Target, the flagellar secretion chaperone FliS from an unclassified Candidatus Tectomicrobia organism: MNARNSYAAYRDVGVKTASPVQLVVLLYEGAVKHIRKGEALLQGEDTFHEAAEHLLKAMGIITELAGVLKPHASPELARNLSGIYQYVLGLISKSLRERDPEALPEAAGIMESLGAAWREISQGAA

Starting binder, a nanobody numbered sequentially rather than by an antibody scheme: QVQLQESGGGLVQAGGSLRLSCAASGSVISKAILGWYRQAPGKQREFVAISIGDKNYYAGSVKGRFTISRDNAKNTVYLQMNSLEPEDTAVYYCNVILGLSGYWGQGTQVTVSA

Modelled complex:
């Protein structure tokens, strides 16, 4: 089975098609979950390979976010988010290279804050 | 539509401080994602600081020296820049994200002389 954590995977589970913003919220939530799991596993004994699986999945989700948003976002928004995503990817990549969870709370925090902002938009707060 | 007006840029000596302001009109920014970006000559626009909800995040190169803040009553976002270095020389852009729309100011020049 292909274990890609993508927009297509969410649609294949038979869930009623969500709006593009709602699906973005789910991707943000998935990225946060995997970053935090990877963080916890880096602090454990003999669990680096499991931590790395989660952190790599989180990076895949973040990379895919730009593509999911692009058809629905202004070029200005896409540029803003790309800069933030590159910064977060750098934090996760550093953690993987150094086997050190120090940067992961910041990475998770940024993604969680972005996801919360998008969640408010999807619920009609705007 | 959101209209953004930056101010506070200028020439300053290394080690000095500046405070940039960005006044927003046309929409309330209290729930917006707010940011500051900069672009030095010949370089791509780069992330400096972002304010999301009650949390602030900074690029590593400015962490500890720059502070983003917002004043919701004045619908304004600020960037306090301390311990400025020549490498901070750039045009600084205010940014607001509301929904699927991003808005940029026209930019304000910051020049840090050695």

The site is mostly helical, taking in the target's stretch from His72 to Tyr87 and another from Glu106 to Ile121. The binder's CDR3 and nearby framework lie around target Asn80, while its CDR2 reaches target Tyr87 and the surface around Ser113. Nothing here is measured in a lab: all structures and outcomes are computational predictions.

The first mutant is Y58I+L98V. Binder Tyr58 in CDR2 hydrogen-bonds to target Tyr87 through its backbone, and Leu98 in CDR3 has no steady contact. The prediction reads as a better binder, so both mutations carry forward. Ile58 keeps the backbone bond, Val98 still makes no lasting contact, and binder Ala59 now packs against Tyr87. Both new side chains are β-branched and may subtly reshape their loops, but neither can be credited alone.

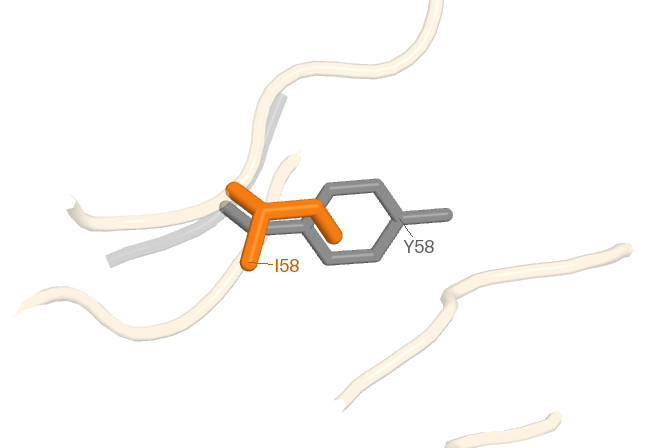
Y58I, with the old side chain gray and the new one orange; target residues, blue in these close-ups, are too distant to be drawn here. Dashes in these pictures mark polar contacts in a single prediction; the text goes by what most predictions agree on, which may be fewer bonds.

G102S changes a CDR3 glycine that only grazes target Ser74, Glu76 and Leu77. Under this mutation, predicted binding is worse, and the running best stands. The mutant has no reliable pose from which to read contacts. Glycine may be needed for its small size, or for backbone angles that other residues adopt less easily.

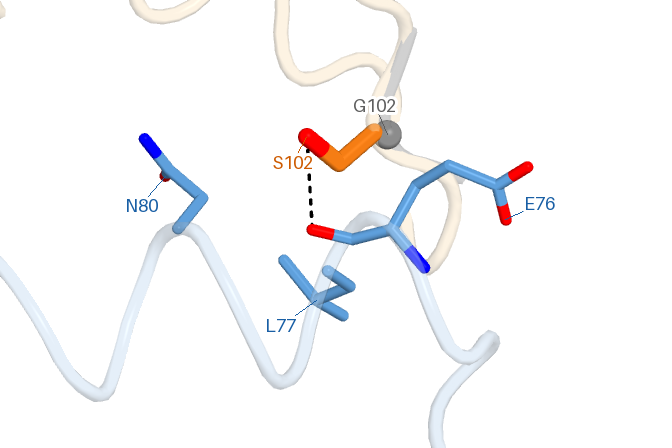
G102S with target Glu76, Leu77 and Asn80.

I52N+I58N replaces two CDR2 isoleucines: Ile52 packs against target Ser113 and Leu114, and Ile58 makes the backbone bond to Tyr87. Relative to the running best, the pair greatly weakens the modelled association. No convincing complex emerges. A polar amide is plausibly a poor partner for Leu114, although position 58 may contribute too.

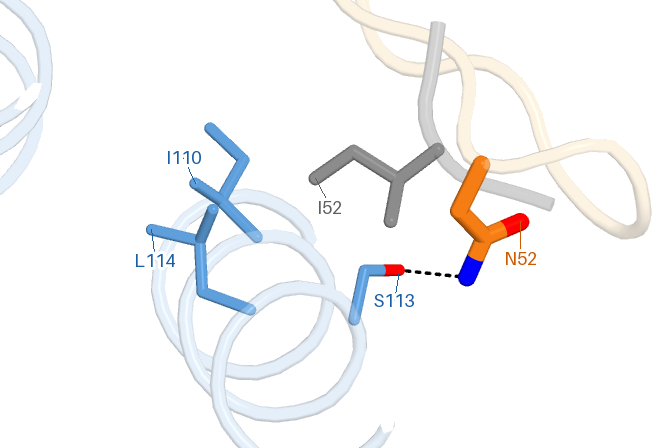
I52N with target Ile110, Ser113 and Leu114.

In I50T+L100M, the CDR2 residue Ile50 starts against target Ile84, and the CDR3 residue Leu100 against Val21 and Trp118. The predicted affinity comes out ahead, making this the running best. Thr50 only brushes Ile84, while Met100 keeps Trp118 but not Val21. Elsewhere, binder Tyr37 gains a hydrogen bond to the Ile84 backbone, and Ile97 settles against target Leu81. Perhaps the smaller threonine lets the framework approach, or flexible methionine fits the tryptophan better.

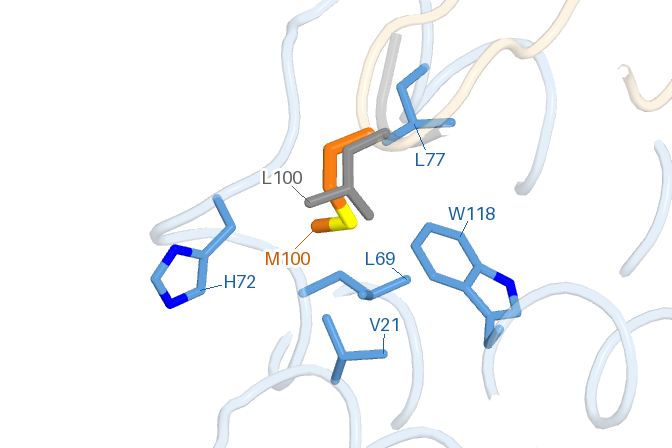
L100M with target Val21, Leu69, His72, Leu77 and Trp118.

I52D+Y103E puts acids in place of binder Ile52, on target Ser113 and Leu114, and Tyr103, which skims Glu76 and Asn80. This is probably a much worse binder, going by the prediction, and is dropped. Its placement is uncertain. Burying a carboxylate against leucine should be costly, and Glu103 could also repel target Glu76.

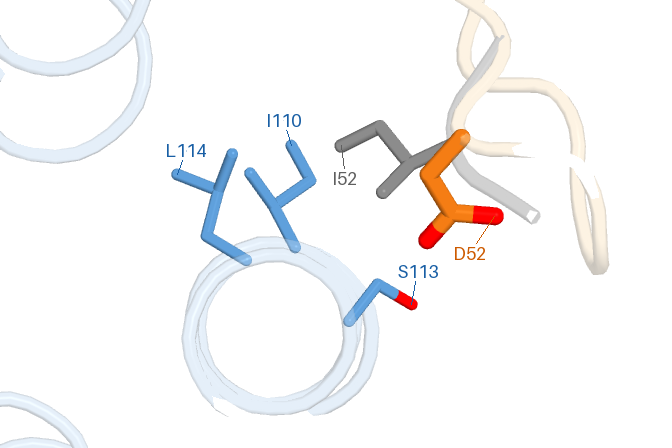
I52D laid onto the earlier design's pose, with target Ile110, Ser113 and Leu114.

A59Q+S101D alters binder Ala59, which rests on target Tyr87, and Ser101, in light contact with Ser74 and Leu77. Computed binding is essentially unaffected, and neither mutation is kept. Gln59 still packs on Tyr87, and Asp101 stays just as peripheral as the serine. Both positions seem to have room for a larger polar group.

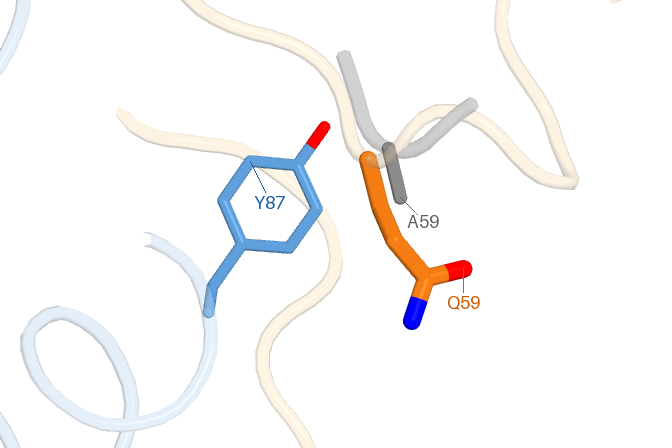
A59Q with target Tyr87.

I97L+G102L changes two CDR3 residues. Ile97 packs against target Leu77, Asn80 and Leu81, while Gly102 lies lightly along Ser74, Glu76, Leu77 and Asn80. Together they sharply weaken the predicted association, so the running best stays. There is no trustworthy pose. Even serine is unfavorable at 102, so leucine there could be enough to explain this, leaving the effect of I97L unknown.

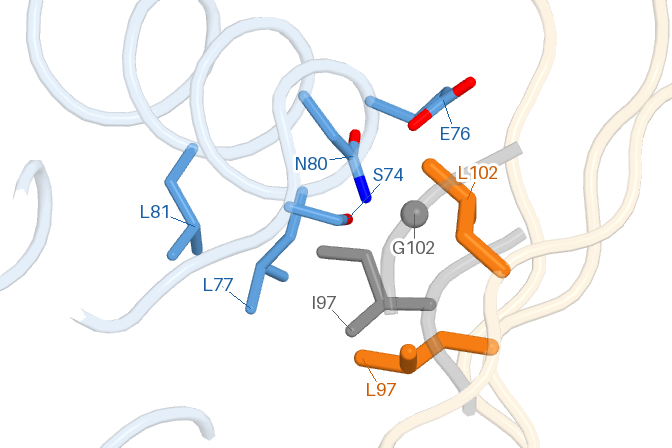
I97L and G102L with target Ser74, Glu76, Leu77, Asn80 and Leu81.

With V96A+Y103W, the starting contacts are a backbone hydrogen bond from binder Val96 to target Asn80 and a glancing touch of Tyr103 on Glu76 and Asn80. Modelled affinity comes out even, and the pair is not adopted. Ala96 keeps the bond, as a backbone interaction allows, and Trp103 stays marginal. Neither side chain appears to do much at the interface.

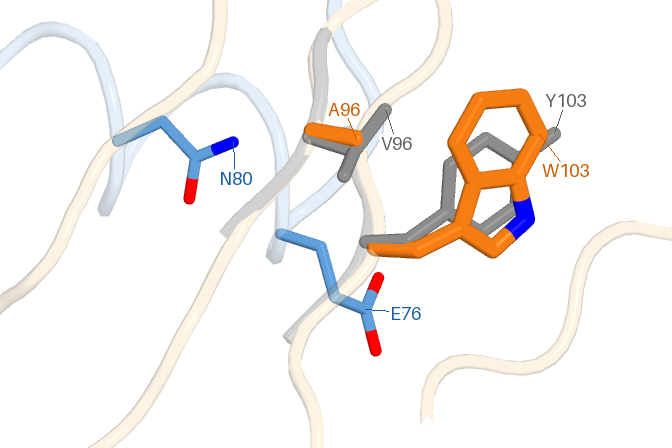
Y103W and V96A with target Glu76 and Asn80.

K55N+G99L involves binder Lys55, just reaching target Ser113, and Gly99, just reaching Trp118 and Ile121. The prediction marks it as a worse binder, and it is set aside. Asn55 does form a hydrogen bond to Ser113, but Leu99 finds no steady partner. The contacts don't explain the loss, though they show that an added hydrogen bond is no guarantee of improvement.

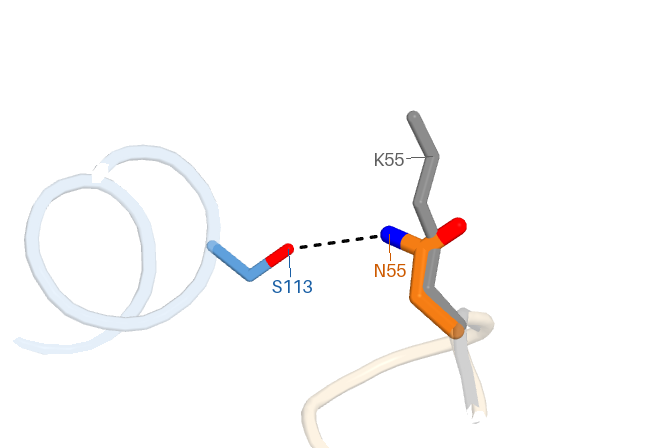
K55N with target Ser113.

Y57K+G99R pairs the same lightly engaged glycine with CDR2's Tyr57, which packs on target Gly109 and Ile110 and hydrogen-bonds to Ser113 and the Gly109 backbone. Under these mutations, expected binding is far worse, and neither stays. The complex cannot be placed with confidence. Glycine leaves a flat spot on a helix that suits an aromatic ring, and lysine probably covers it poorly. Arg99 may add to the cost.

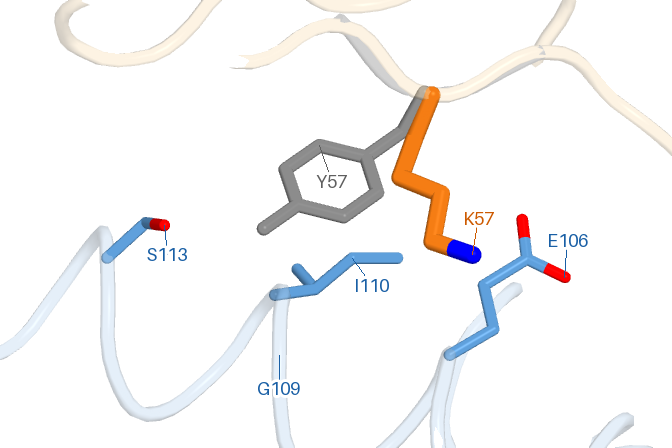
Y57K laid onto the earlier design's pose, with target Glu106, Gly109, Ile110 and Ser113.

K55R+G102R puts arginine at binder Lys55, on the fringe of target Ser113, and at Gly102, beside Ser74, Glu76, Leu77 and Asn80. The modelled association weakens greatly relative to the running best, which stands. No dependable pose results. Lysine to arginine is conservative, so I suspect position 102, where nearby Glu76 apparently cannot compensate for the loss of glycine.

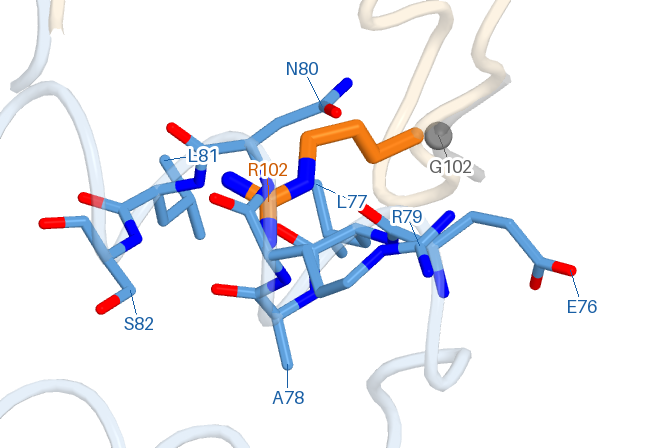
G102R laid onto the earlier design's pose, with the target stretch from Glu76 to Ser82.

N95T changes the base of CDR3, where binder Asn95 packs against target Asn80. Its predicted affinity comes out ahead, and it becomes the running best. Thr95 both packs on Asn80 and hydrogen-bonds to it. Asparagine makes that bond in the starting design too, so the advantage may lie in threonine's compact shape and its preference for β-strands.

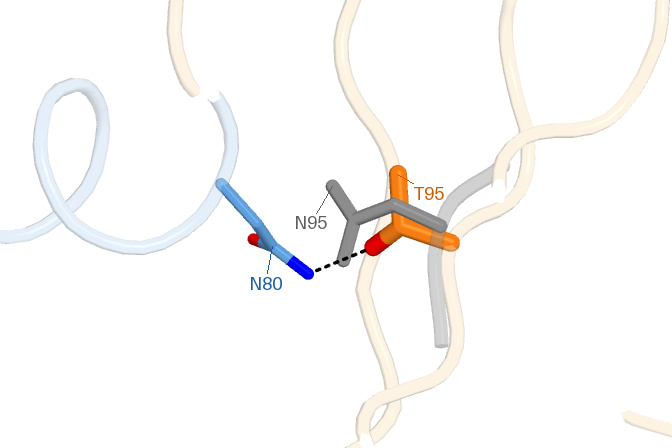
N95T with target Asn80.

I58Y+M100L restores two starting residues. At this point binder Ile58 only brushes target Tyr87 and Glu106, while Met100 packs against His72 and Trp118. The computed verdict is a much worse binder, so isoleucine and methionine stay. Tyr58 makes the backbone bond to Tyr87, and Leu100 keeps Trp118 but loses His72. Methionine's longer reach may matter, though the two reversions cannot be separated.

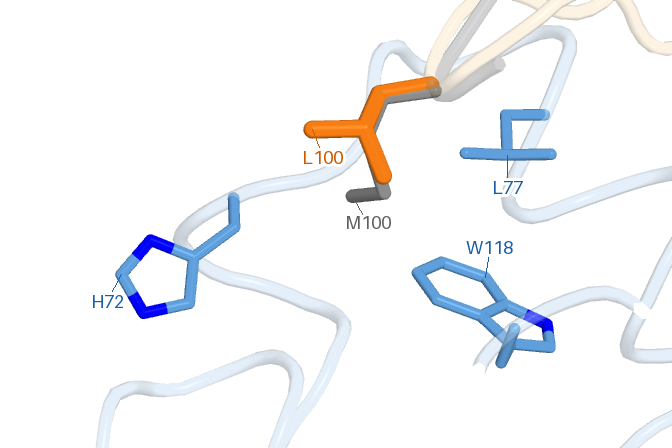
M100L with target His72, Leu77 and Trp118.

T95N+G102A changes binder Thr95, bonded to and packed on target Asn80, and Gly102, grazing Ser74, Glu76 and Leu77. Predicted binding is much worse, and the running best is unchanged. Asn95 keeps both interactions, and Ala102 now presses on Glu76 and Leu77, but binder Tyr37 and Phe47 lose their contacts with target Ile84. The added methyl may prop the binder away from the helix. Giving up Thr95 probably accounts for some of the drop as well.

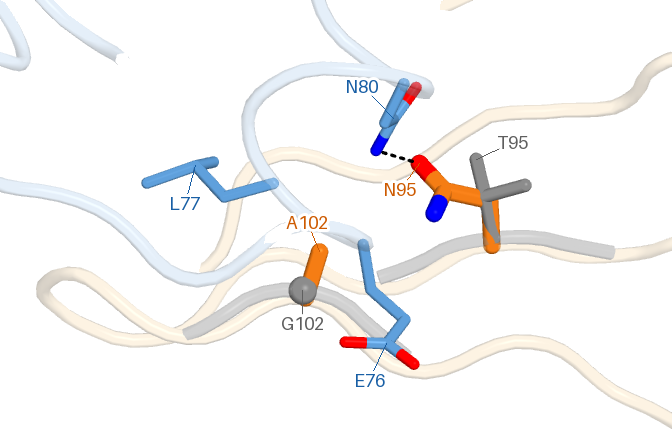
G102A and T95N with target Glu76, Leu77 and Asn80.

Y57L+Y103A removes two binder tyrosines: Tyr57 covers target Gly109, Ile110 and Ser113, whereas Tyr103 scarcely reaches Glu76. This greatly weakens the predicted association and is not carried forward. The pose is unresolved. Position 57 is the likelier cause, since leucine offers neither a flat ring nor a hydroxyl.

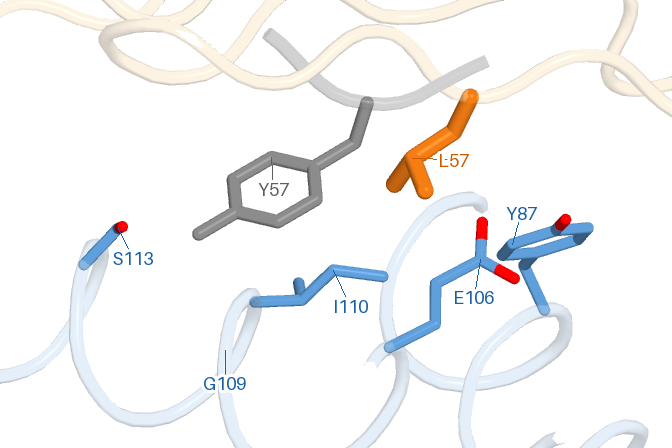
Y57L with target Tyr87, Glu106, Gly109, Ile110 and Ser113.

I52L+Y57F alters binder Ile52, against target Ser113 and Leu114, and Tyr57, with its packing and hydrogen bonds around Gly109 and Ser113. Modelled affinity comes out far behind, and both are discarded. Conservative as the mutations are, no firm pose is found. Leucine branches at a different carbon and phenylalanine lacks the hydroxyl, and either could spoil a close fit.

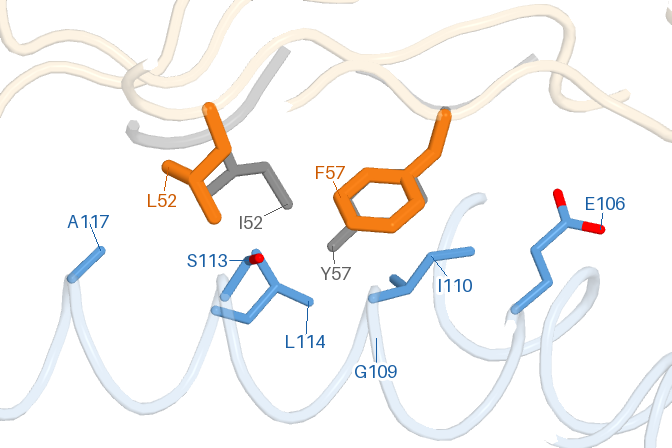
Y57F and I52L with target Glu106, Gly109, Ile110, Ser113, Leu114 and Ala117.

I52F changes only the binder isoleucine on target Ser113 and Leu114. By the prediction it is a far worse binder, and Ile52 stays. Again there is no credible pose. Hydrophobicity alone seems insufficient, and together with the asparagine, aspartate and leucine mutants this suggests that isoleucine's shape matters.

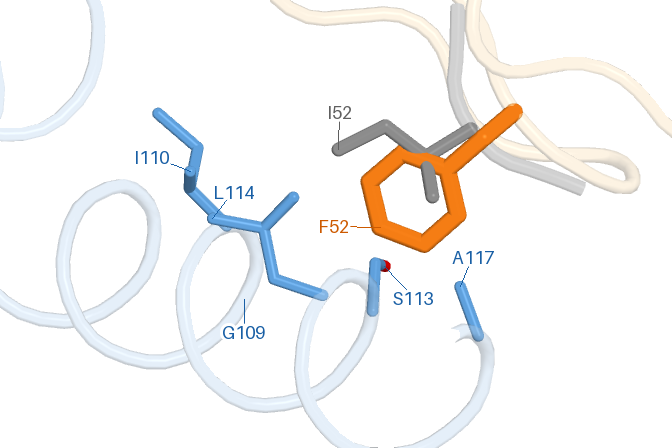
I52F laid onto the earlier design's pose, with target Gly109, Ile110, Ser113, Leu114 and Ala117.

The overall best is I50T+Y58I+N95T+L98V+L100M, which has a confidently modelled interface and is predicted to bind far better than the start.

Its sequence: QVQLQESGGGLVQAGGSLRLSCAASGSVISKAILGWYRQAPGKQREFVATSIGDKNYIAGSVKGRFTISRDNAKNTVYLQMNSLEPEDTAVYYCTVIVGMSGYWGQGTQVTVSA

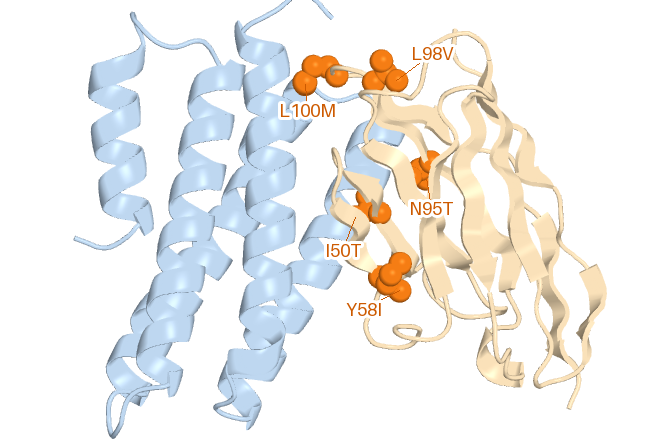
The final complex, target pale blue and binder pale orange, with side chains that differ from the start as orange spheres.

For this target, the predictions favor a close fit on both helical stretches. Around target Asn80, that means binder Thr95, the only gain traced to a single mutation, with hydrophobic Ile97 on Leu77 and Leu81 and flexible Met100 on His72 and Trp118. Framework aromatics Tyr37, Phe47 and Trp104 line the helix from Glu76 to Tyr87, though they are untested. On the other stretch, the predictions favor β-branched Ile52 against Leu114 and Tyr57's ring and hydroxyl at Gly109 and Ser113, with binder Lys63 pairing with target Glu106. Thr50, Ile58 and Val98 are worth keeping, although each arrives as part of a pair.

Binder positions 59, 96, 101 and 103 accept some variation without predicted gain. Avoid adding a side chain at Gly102 or putting polar, charged or bulky residues at 52. Be wary of replacing Tyr57 or Gly99 too, though the evidence there comes only from double mutants.